The target was 7,8-dihydroneopterin aldolase from Marinicella, an enzyme of folate biosynthesis. The site was a mostly helical surface mixing charged, aromatic and small hydrophobic side chains, and the binder was a 120-residue nanobody.

Target sequence: MDAITIENFRADTTIGVHDWEQQQKQPIIVNLRLECDCQEAADSDNIADALDYFTLTEHLKAFLAHNKCALIEYLAQQLIDEIFKVFPKVMAIDLHLQKPEAINNALVGVKLHRQR

Starting nanobody: QVQLQESGGGLVQPGGSLRLSCAASGSSIINYVLGWYRQDPGKGRELVALIYPDGKTIYAGSVKGRFTISRDNAKNTVYLEMSSLKPEDTAVYYCNAVLYRENRRPLDFWGQGTQVTVSS

Structure prediction before any mutation:
């Protein structure tokens, strides 16, 4: 299946189970593989036929800035739900969310795979 | 529970303007993310515009510069001002309201849709 990738998408969000984490934003890193049929865009060279990844990233940035979550698993699922809701062309999503400031000497993350 | 009712759709000539309204009832929309989506027959609903409680707006590339989303929390209403309309804007337009909640699934509500037709 054809896919659009967005790698090393960086955003600030409120994430964590501790009170101090809920009082501030911290960076996260998101990698996405979005399965969608690219044939029409590949044939036409018309932006209207392509996945609008600029609007997607702007939406995800706004979503992350305005929402608070405790668990990275929950946040990852919410990001997937938002992508499926907003972008009907996306058929499946691989998402890897990392919380680089979670543990001093490790890079903690979650990987989810979801289909429509 | 929020109920949404769209109005303002209709037939318009290319280059024309329309204003869609979406009246909410049941709860205040002040903390909701509000949006407009549209759907062509046989396709999924696609994002047109979103507006966040703090006023941040997001537009699909195909409508940016031509459409404006706004909210009036006192009237519990969200609007879509559409200008420079094109035949490709023909679709059923749906109002959407989402309340994101800490540690729970979002509450997500849709209106019934209003038809916009731009004559070619």
């Amino acid at each position: 299946m054809d896919a659009i990738t967005i790698e090393n998408f960086r955003a600030d969000t409120t994430i964590g189970v501790h009170d101090w984490e809920q009082q501030q934003k911290q960076p996260i890193i998101v990698n996405l593989r979005l399965e969608c049929d690219c044939q029409e865009a590949a044939d036409s060279d018309n932006i209207a036929d392509a996945l609008d990844y600029f609007t997607l990233t702007e939406h995800l940035k706004a979503f992350l800035a305005h929402n608070k979550c405790a668990l990275i698993e929950y946040l990852a699922q919410q990001l997937i739900d938002e992508i499926f809701k907003v972008f009907p062309k996306v058929m499946a999503i691989d998402l890897h969310l990392q919380k680089p400031e979670a543990i001093n000497n490790a890079l903690v993350g979650v990987k989810l795979h979801r289909q429509r | 529970q929020v109920q949404l009712q769209e109005s303002g759709g209709g037939l318009v000539q290319p280059g024309g303007s329309l204003r869609l309204s979406c009246a909410a009832s049941g709860s205040s929309i002040i903390n909701y993310v509000l949006g407009w989506y549209r759907q062509d027959p046989g396709k999924g609903r696609e994002l047109v515009a979103l507006i966040y409680p703090d006023g941040k707006t997001i537009y699909a590339g195909s409508v940016k510069g031509r459409f404006t989303i706004s909210r009036d929390n006192a009237k519990n209403t969200v609007y879509l001002e559409m200008s420079s309309l094109k035949p490709e804007d023909t679709a059923v337009y749906y109002c959407n309201a989402v309340l994101y909640r800490e540690n729970r699934r979002p509450l997500d509500f849709w209106g019934q849709g209003t038809q916009v037709t731009v004559s070619s």

All structures and outcomes here were computed predictions, so real binding may differ. Numbering runs sequentially along each chain rather than following an antibody scheme. Each candidate made one swap in the baseline, meaning the best design up to that point, and was compared with it.

Arg105Tyr, in CDR3, reduced predicted binding. The arginine had formed a salt bridge with target Asp81, whereas tyrosine only grazed target Tyr74. A neutral ring cannot replace a charge pair, which probably explains the loss. The starting design remained the baseline.

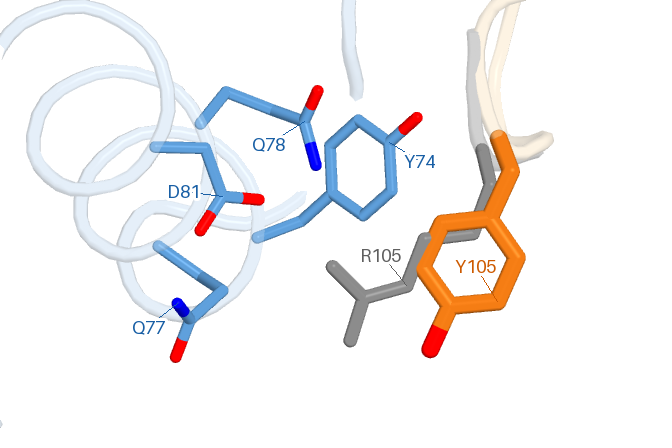
Arg105Tyr, with the old side chain in gray, the new one in orange, and target Tyr74, Gln77, Gln78 and Asp81 in blue. Each close-up shows one of several predicted models, with close polar atoms joined by dashes; the description keeps to bonds found in a majority of the models.

Arg104Met, one position earlier, was predicted to be harmful. Both residues hydrogen-bonded to target Tyr74 through their backbone, and binder Tyr52 even gained a hydrogen bond to target His59. The contacts did not explain the loss, and arginine stayed.

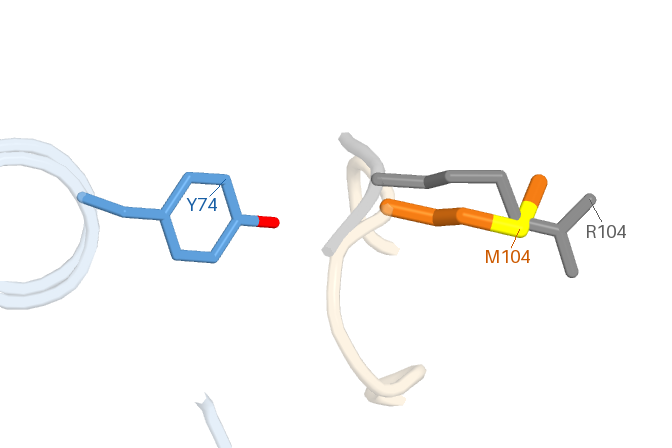
Arg104Met beside target Tyr74.

Pro106Glu, also in CDR3, gave weaker predicted binding. Proline had lightly touched target Tyr74 and Gln78. Glutamate put a negative charge near target Asp81 and Glu82, and binder Arg105 lost its salt bridge to that aspartate. Repulsion from this acidic patch was the likely cause, and the swap was dropped.

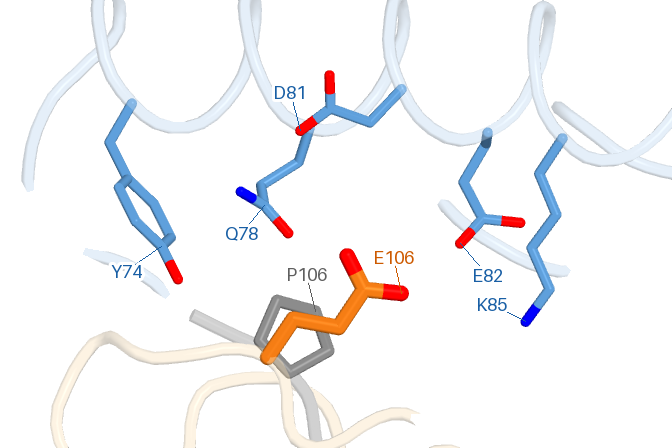
Pro106Glu with target Tyr74, Gln78, Asp81, Glu82 and Lys85.

Asn103Ile was expected to hurt and was not kept. This CDR3 asparagine had brushed target Ala70 and Tyr74, and isoleucine retained only the faint tyrosine contact. In the framework, binder Tyr37 stopped resting against target Lys85. The swap seemingly added hydrophobic surface without finding anywhere to bury it.

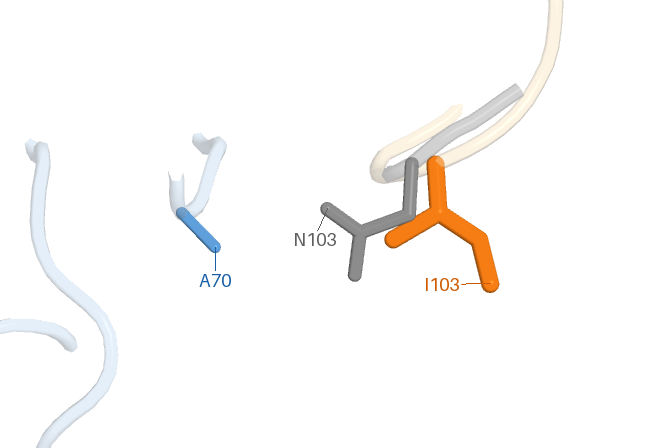
Asn103Ile near target Ala70.

Ile58Tyr, in CDR2, was a large predicted loss. Isoleucine had sat against target Glu58 and His59, but with tyrosine the nanobody could not be placed reliably. The long aromatic side chain may have been too bulky against this helix, although there were no dependable new contacts to confirm that.

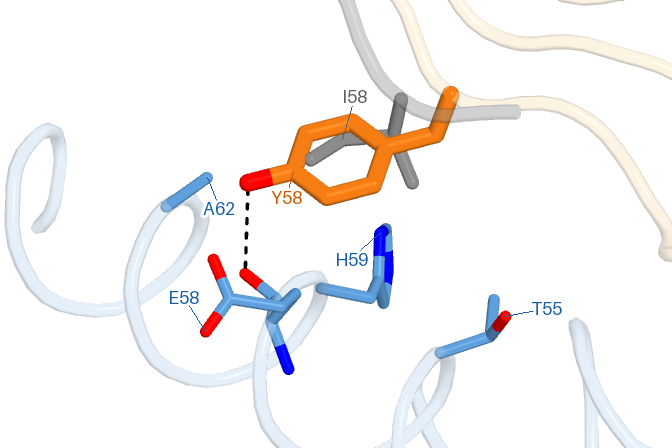
Ile58Tyr with target Thr55, Glu58, His59 and Ala62.

With Asn103Ala, predicted binding was reduced. Asparagine's light touches on target Ala70 and Tyr74 gave way to no consistent contact, and the bridge from binder Arg105 to target Asp81 disappeared. Both replacements at position 103 had disturbed a contact elsewhere, suggesting that asparagine helped set the loop's shape or placement. It stayed in the baseline.

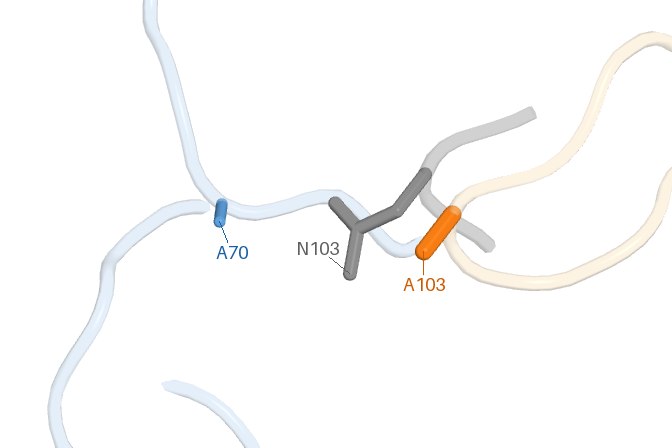
Asn103Ala near target Ala70.

Val33Arg, in CDR1, improved predicted binding. Valine had made no lasting contact, while the longer arginine reached target Glu82 and formed a salt bridge. It also came near the positive charge of target Lys85, and binder Tyr100 lost its packing against target Glu82. The new charge pair apparently outweighed both costs, and this candidate became the baseline.

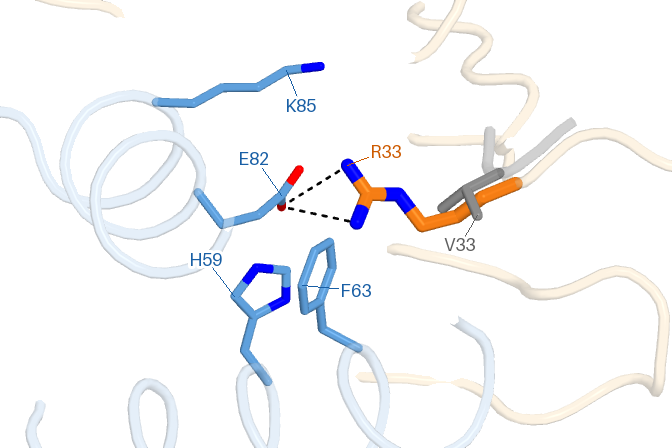
Val33Arg with target His59, Phe63, Glu82 and Lys85.

Pro106Gly, made on that baseline, was predicted to be harmful. Of proline's glancing contacts with target Tyr74 and Gln78, glycine kept only the second, and binder Tyr100 came away from target Asn67. Proline restricts the backbone, so losing it may have loosened CDR3, both here and in the glutamate candidate. Proline was retained.

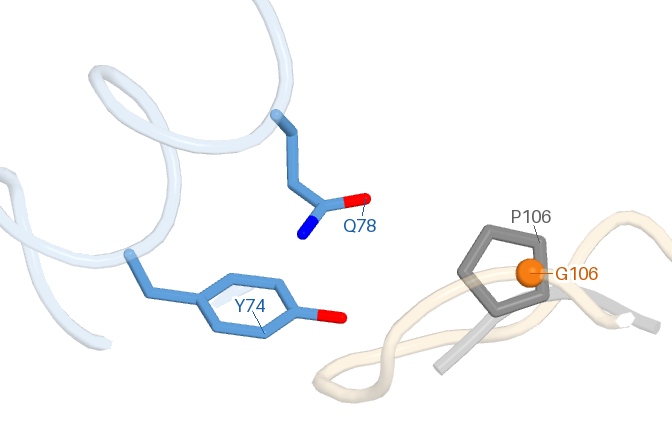
Pro106Gly beside target Tyr74 and Gln78.

Tyr52Val, in CDR2, made predicted binding much weaker. Tyrosine had lain against target Ala62 and His66 and hydrogen-bonded to the backbone of target Phe63. With valine, no trustworthy arrangement of the complex emerged. Valine has neither the ring's reach nor its hydroxyl, so it plausibly gave up both roles at once.

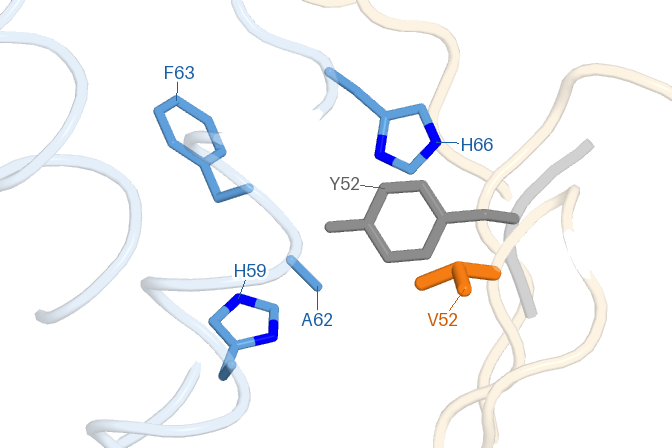
Tyr52Val with target His59, Ala62, Phe63 and His66.

Asp108Asn, in CDR3, was expected to hurt badly. Aspartate had formed a salt bridge with target Lys85. After the swap the nanobody adopted a different pose, with asparagine against target Phe54. The two side chains are nearly the same size, which pointed to the negative charge as important for holding the original orientation.

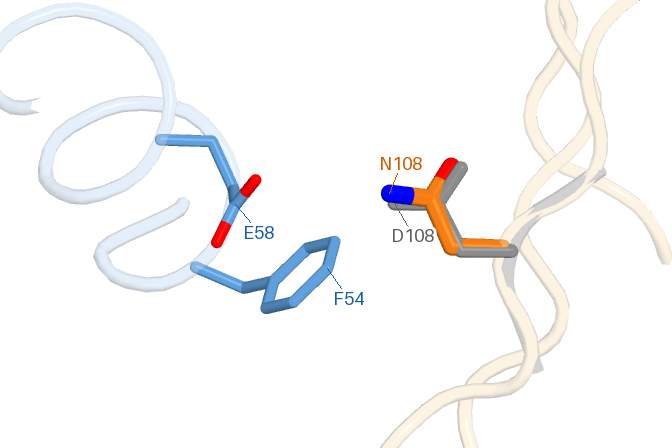
Asp108Asn with target Phe54 and Glu58, the old binder overlaid on the new pose.

Ile58Ser was a predicted loss. In this baseline, isoleucine had contacted target Glu58, His59 and Ala62, while serine held no steady contact. Binder Tyr52 lost its hydrogen bond to the target Phe63 backbone, and the binder Gly61 backbone lost one to target Asp52. Binder Pro106 did settle against target Gln78, but the swap was dropped. Taken with the tyrosine result, this suggested that position 58 suited a medium-sized hydrophobic residue.

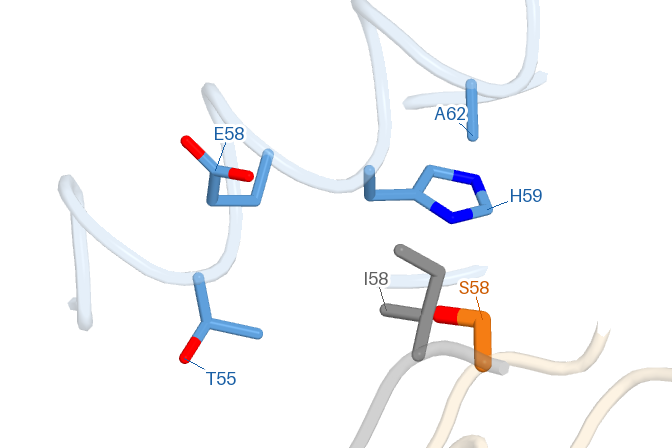
Ile58Ser with target Thr55, Glu58, His59 and Ala62.

Asp54Leu, in CDR2, sharply reduced predicted binding. Aspartate had both touched and hydrogen-bonded to target His66, and the leucine candidate had no reliable placement. Leucine is similarly branched but its side chain cannot accept a hydrogen bond, so the polar interaction with histidine was probably what mattered.

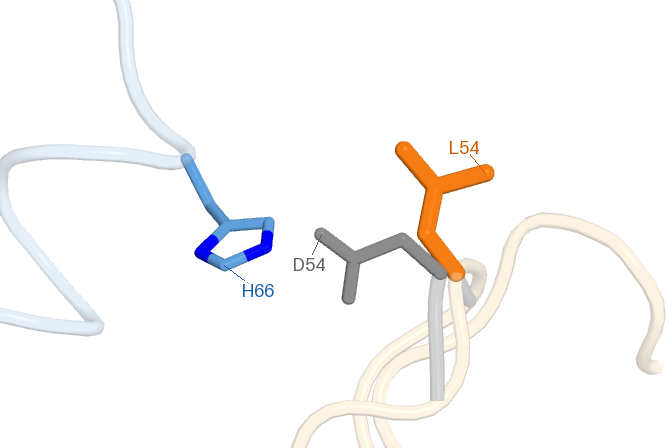
Asp54Leu beside target His66, the variant overlaid on the earlier design's pose.

Asp108Leu was predicted to be very harmful. The salt bridge to target Lys85 vanished and the pose changed, leaving leucine just skimming target Phe54 and Glu58. A polar and a nonpolar neutral replacement had now both displaced the nanobody, strengthening the case for a carboxylate here.

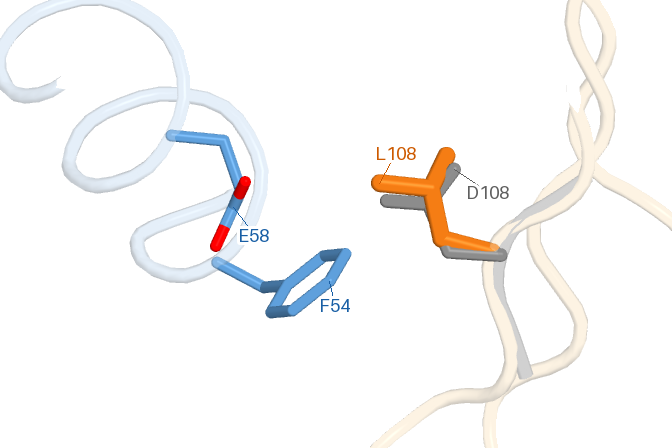
Asp108Leu with target Phe54 and Glu58, the old binder overlaid on the new pose.

Tyr52Arg brought a large predicted loss. Where tyrosine had engaged target Ala62, Phe63 and His66, arginine left the complex without a convincing geometry. Arginine is long and can donate hydrogen bonds, yet it fared poorly just as valine had. The flat, uncharged ring with its hydroxyl therefore seemed to be what fitted this spot.

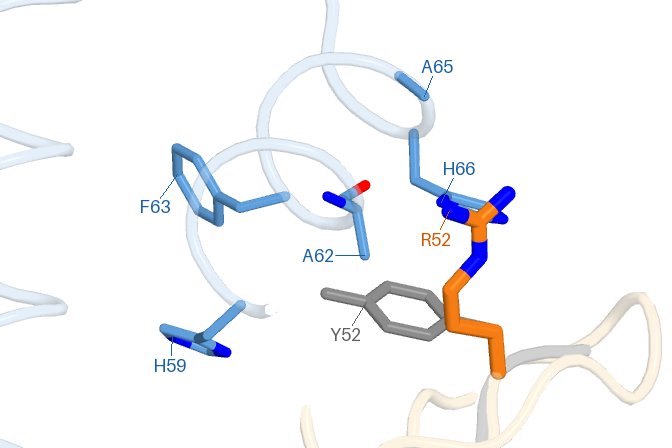
Tyr52Arg with target His59, Ala62, Phe63, Ala65 and His66, the variant overlaid on the earlier design's pose.

Arg104Gln left predicted binding essentially unchanged. The backbone hydrogen bond to target Tyr74 persisted, as it had with methionine. Since glutamine was harmless and methionine was not, the position may prefer a polar side chain without needing a charge. The baseline kept arginine and still carried only Val33Arg.

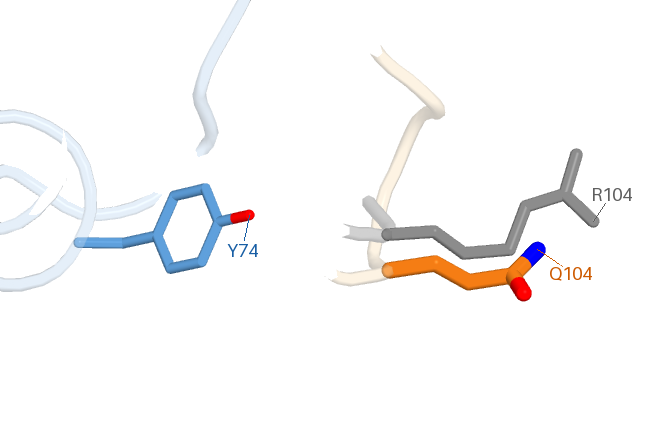
Arg104Gln beside target Tyr74.

Lys56Glu, in CDR2, gave stronger predicted binding. Lysine and glutamate both lay against target His66, so the contact changes were elsewhere: binder framework residue Lys64 gained a salt bridge with target Glu58, and binder Pro106 closed onto target Gln78. Reversing the charge may have subtly adjusted how the nanobody sat, although the local contact did not show why. The swap was carried forward.

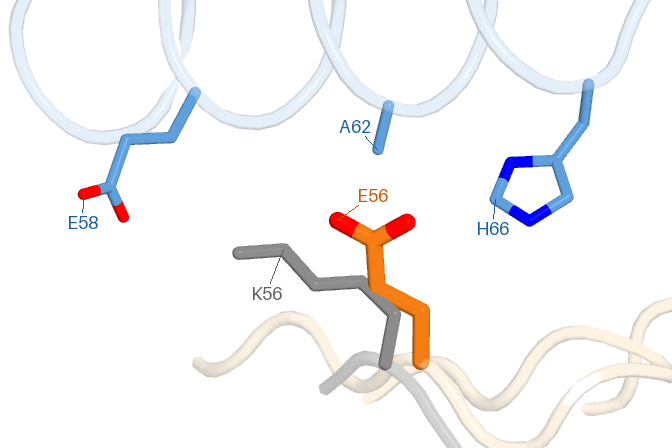
Lys56Glu with target Glu58, Ala62 and His66.

The best design overall was Val33Arg/Lys56Glu. Its predicted binding was much stronger than that of the starting nanobody, and its interface was modelled with confidence.

Final nanobody: QVQLQESGGGLVQPGGSLRLSCAASGSSIINYRLGWYRQDPGKGRELVALIYPDGETIYAGSVKGRFTISRDNAKNTVYLEMSSLKPEDTAVYYCNAVLYRENRRPLDFWGQGTQVTVSS

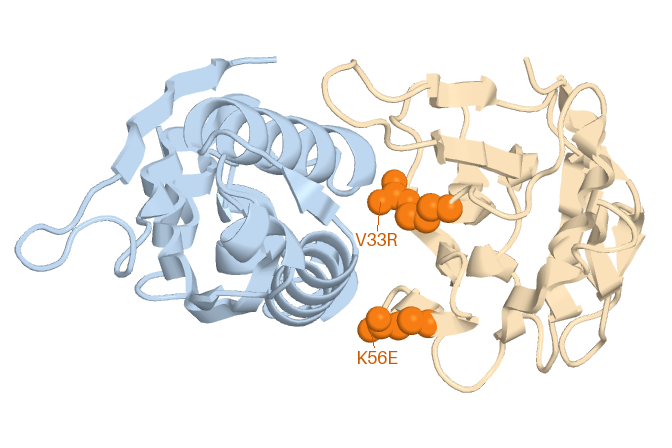
The whole final complex, with the target in pale blue, the binder in pale orange and the side chains that differ from the start as orange spheres.

For this target, the predictions favored a binder that engaged two helical patches. On the patch from target Glu58 to His66, they favored a tyrosine at binder position 52, a hydrogen-bonding aspartate at 54 and a medium-sized hydrophobic isoleucine at 58. Glutamate was preferred over lysine at 56, with binder Lys64 pairing with target Glu58.

On the patch from target Tyr74 to Val86, they favored charges matched residue by residue: binder Arg33 for target Glu82, and binder Asp108 for target Lys85. Binder Tyr37, Leu47, Asn96, Tyr100 and Trp110 also contacted this patch, but were never swapped. In CDR3, the predictions supported keeping Asn103, Arg105 and Pro106, with either arginine or glutamine at 104.

The changes to avoid most, by these predictions, were neutralizing binder Asp108, removing the ring at 52, making 54 hydrophobic and putting a bulky aromatic at 58. Smaller but clear predicted losses came from shrinking 58 to serine, putting glycine at 106 or placing an acid there, next to target Asp81 and Glu82.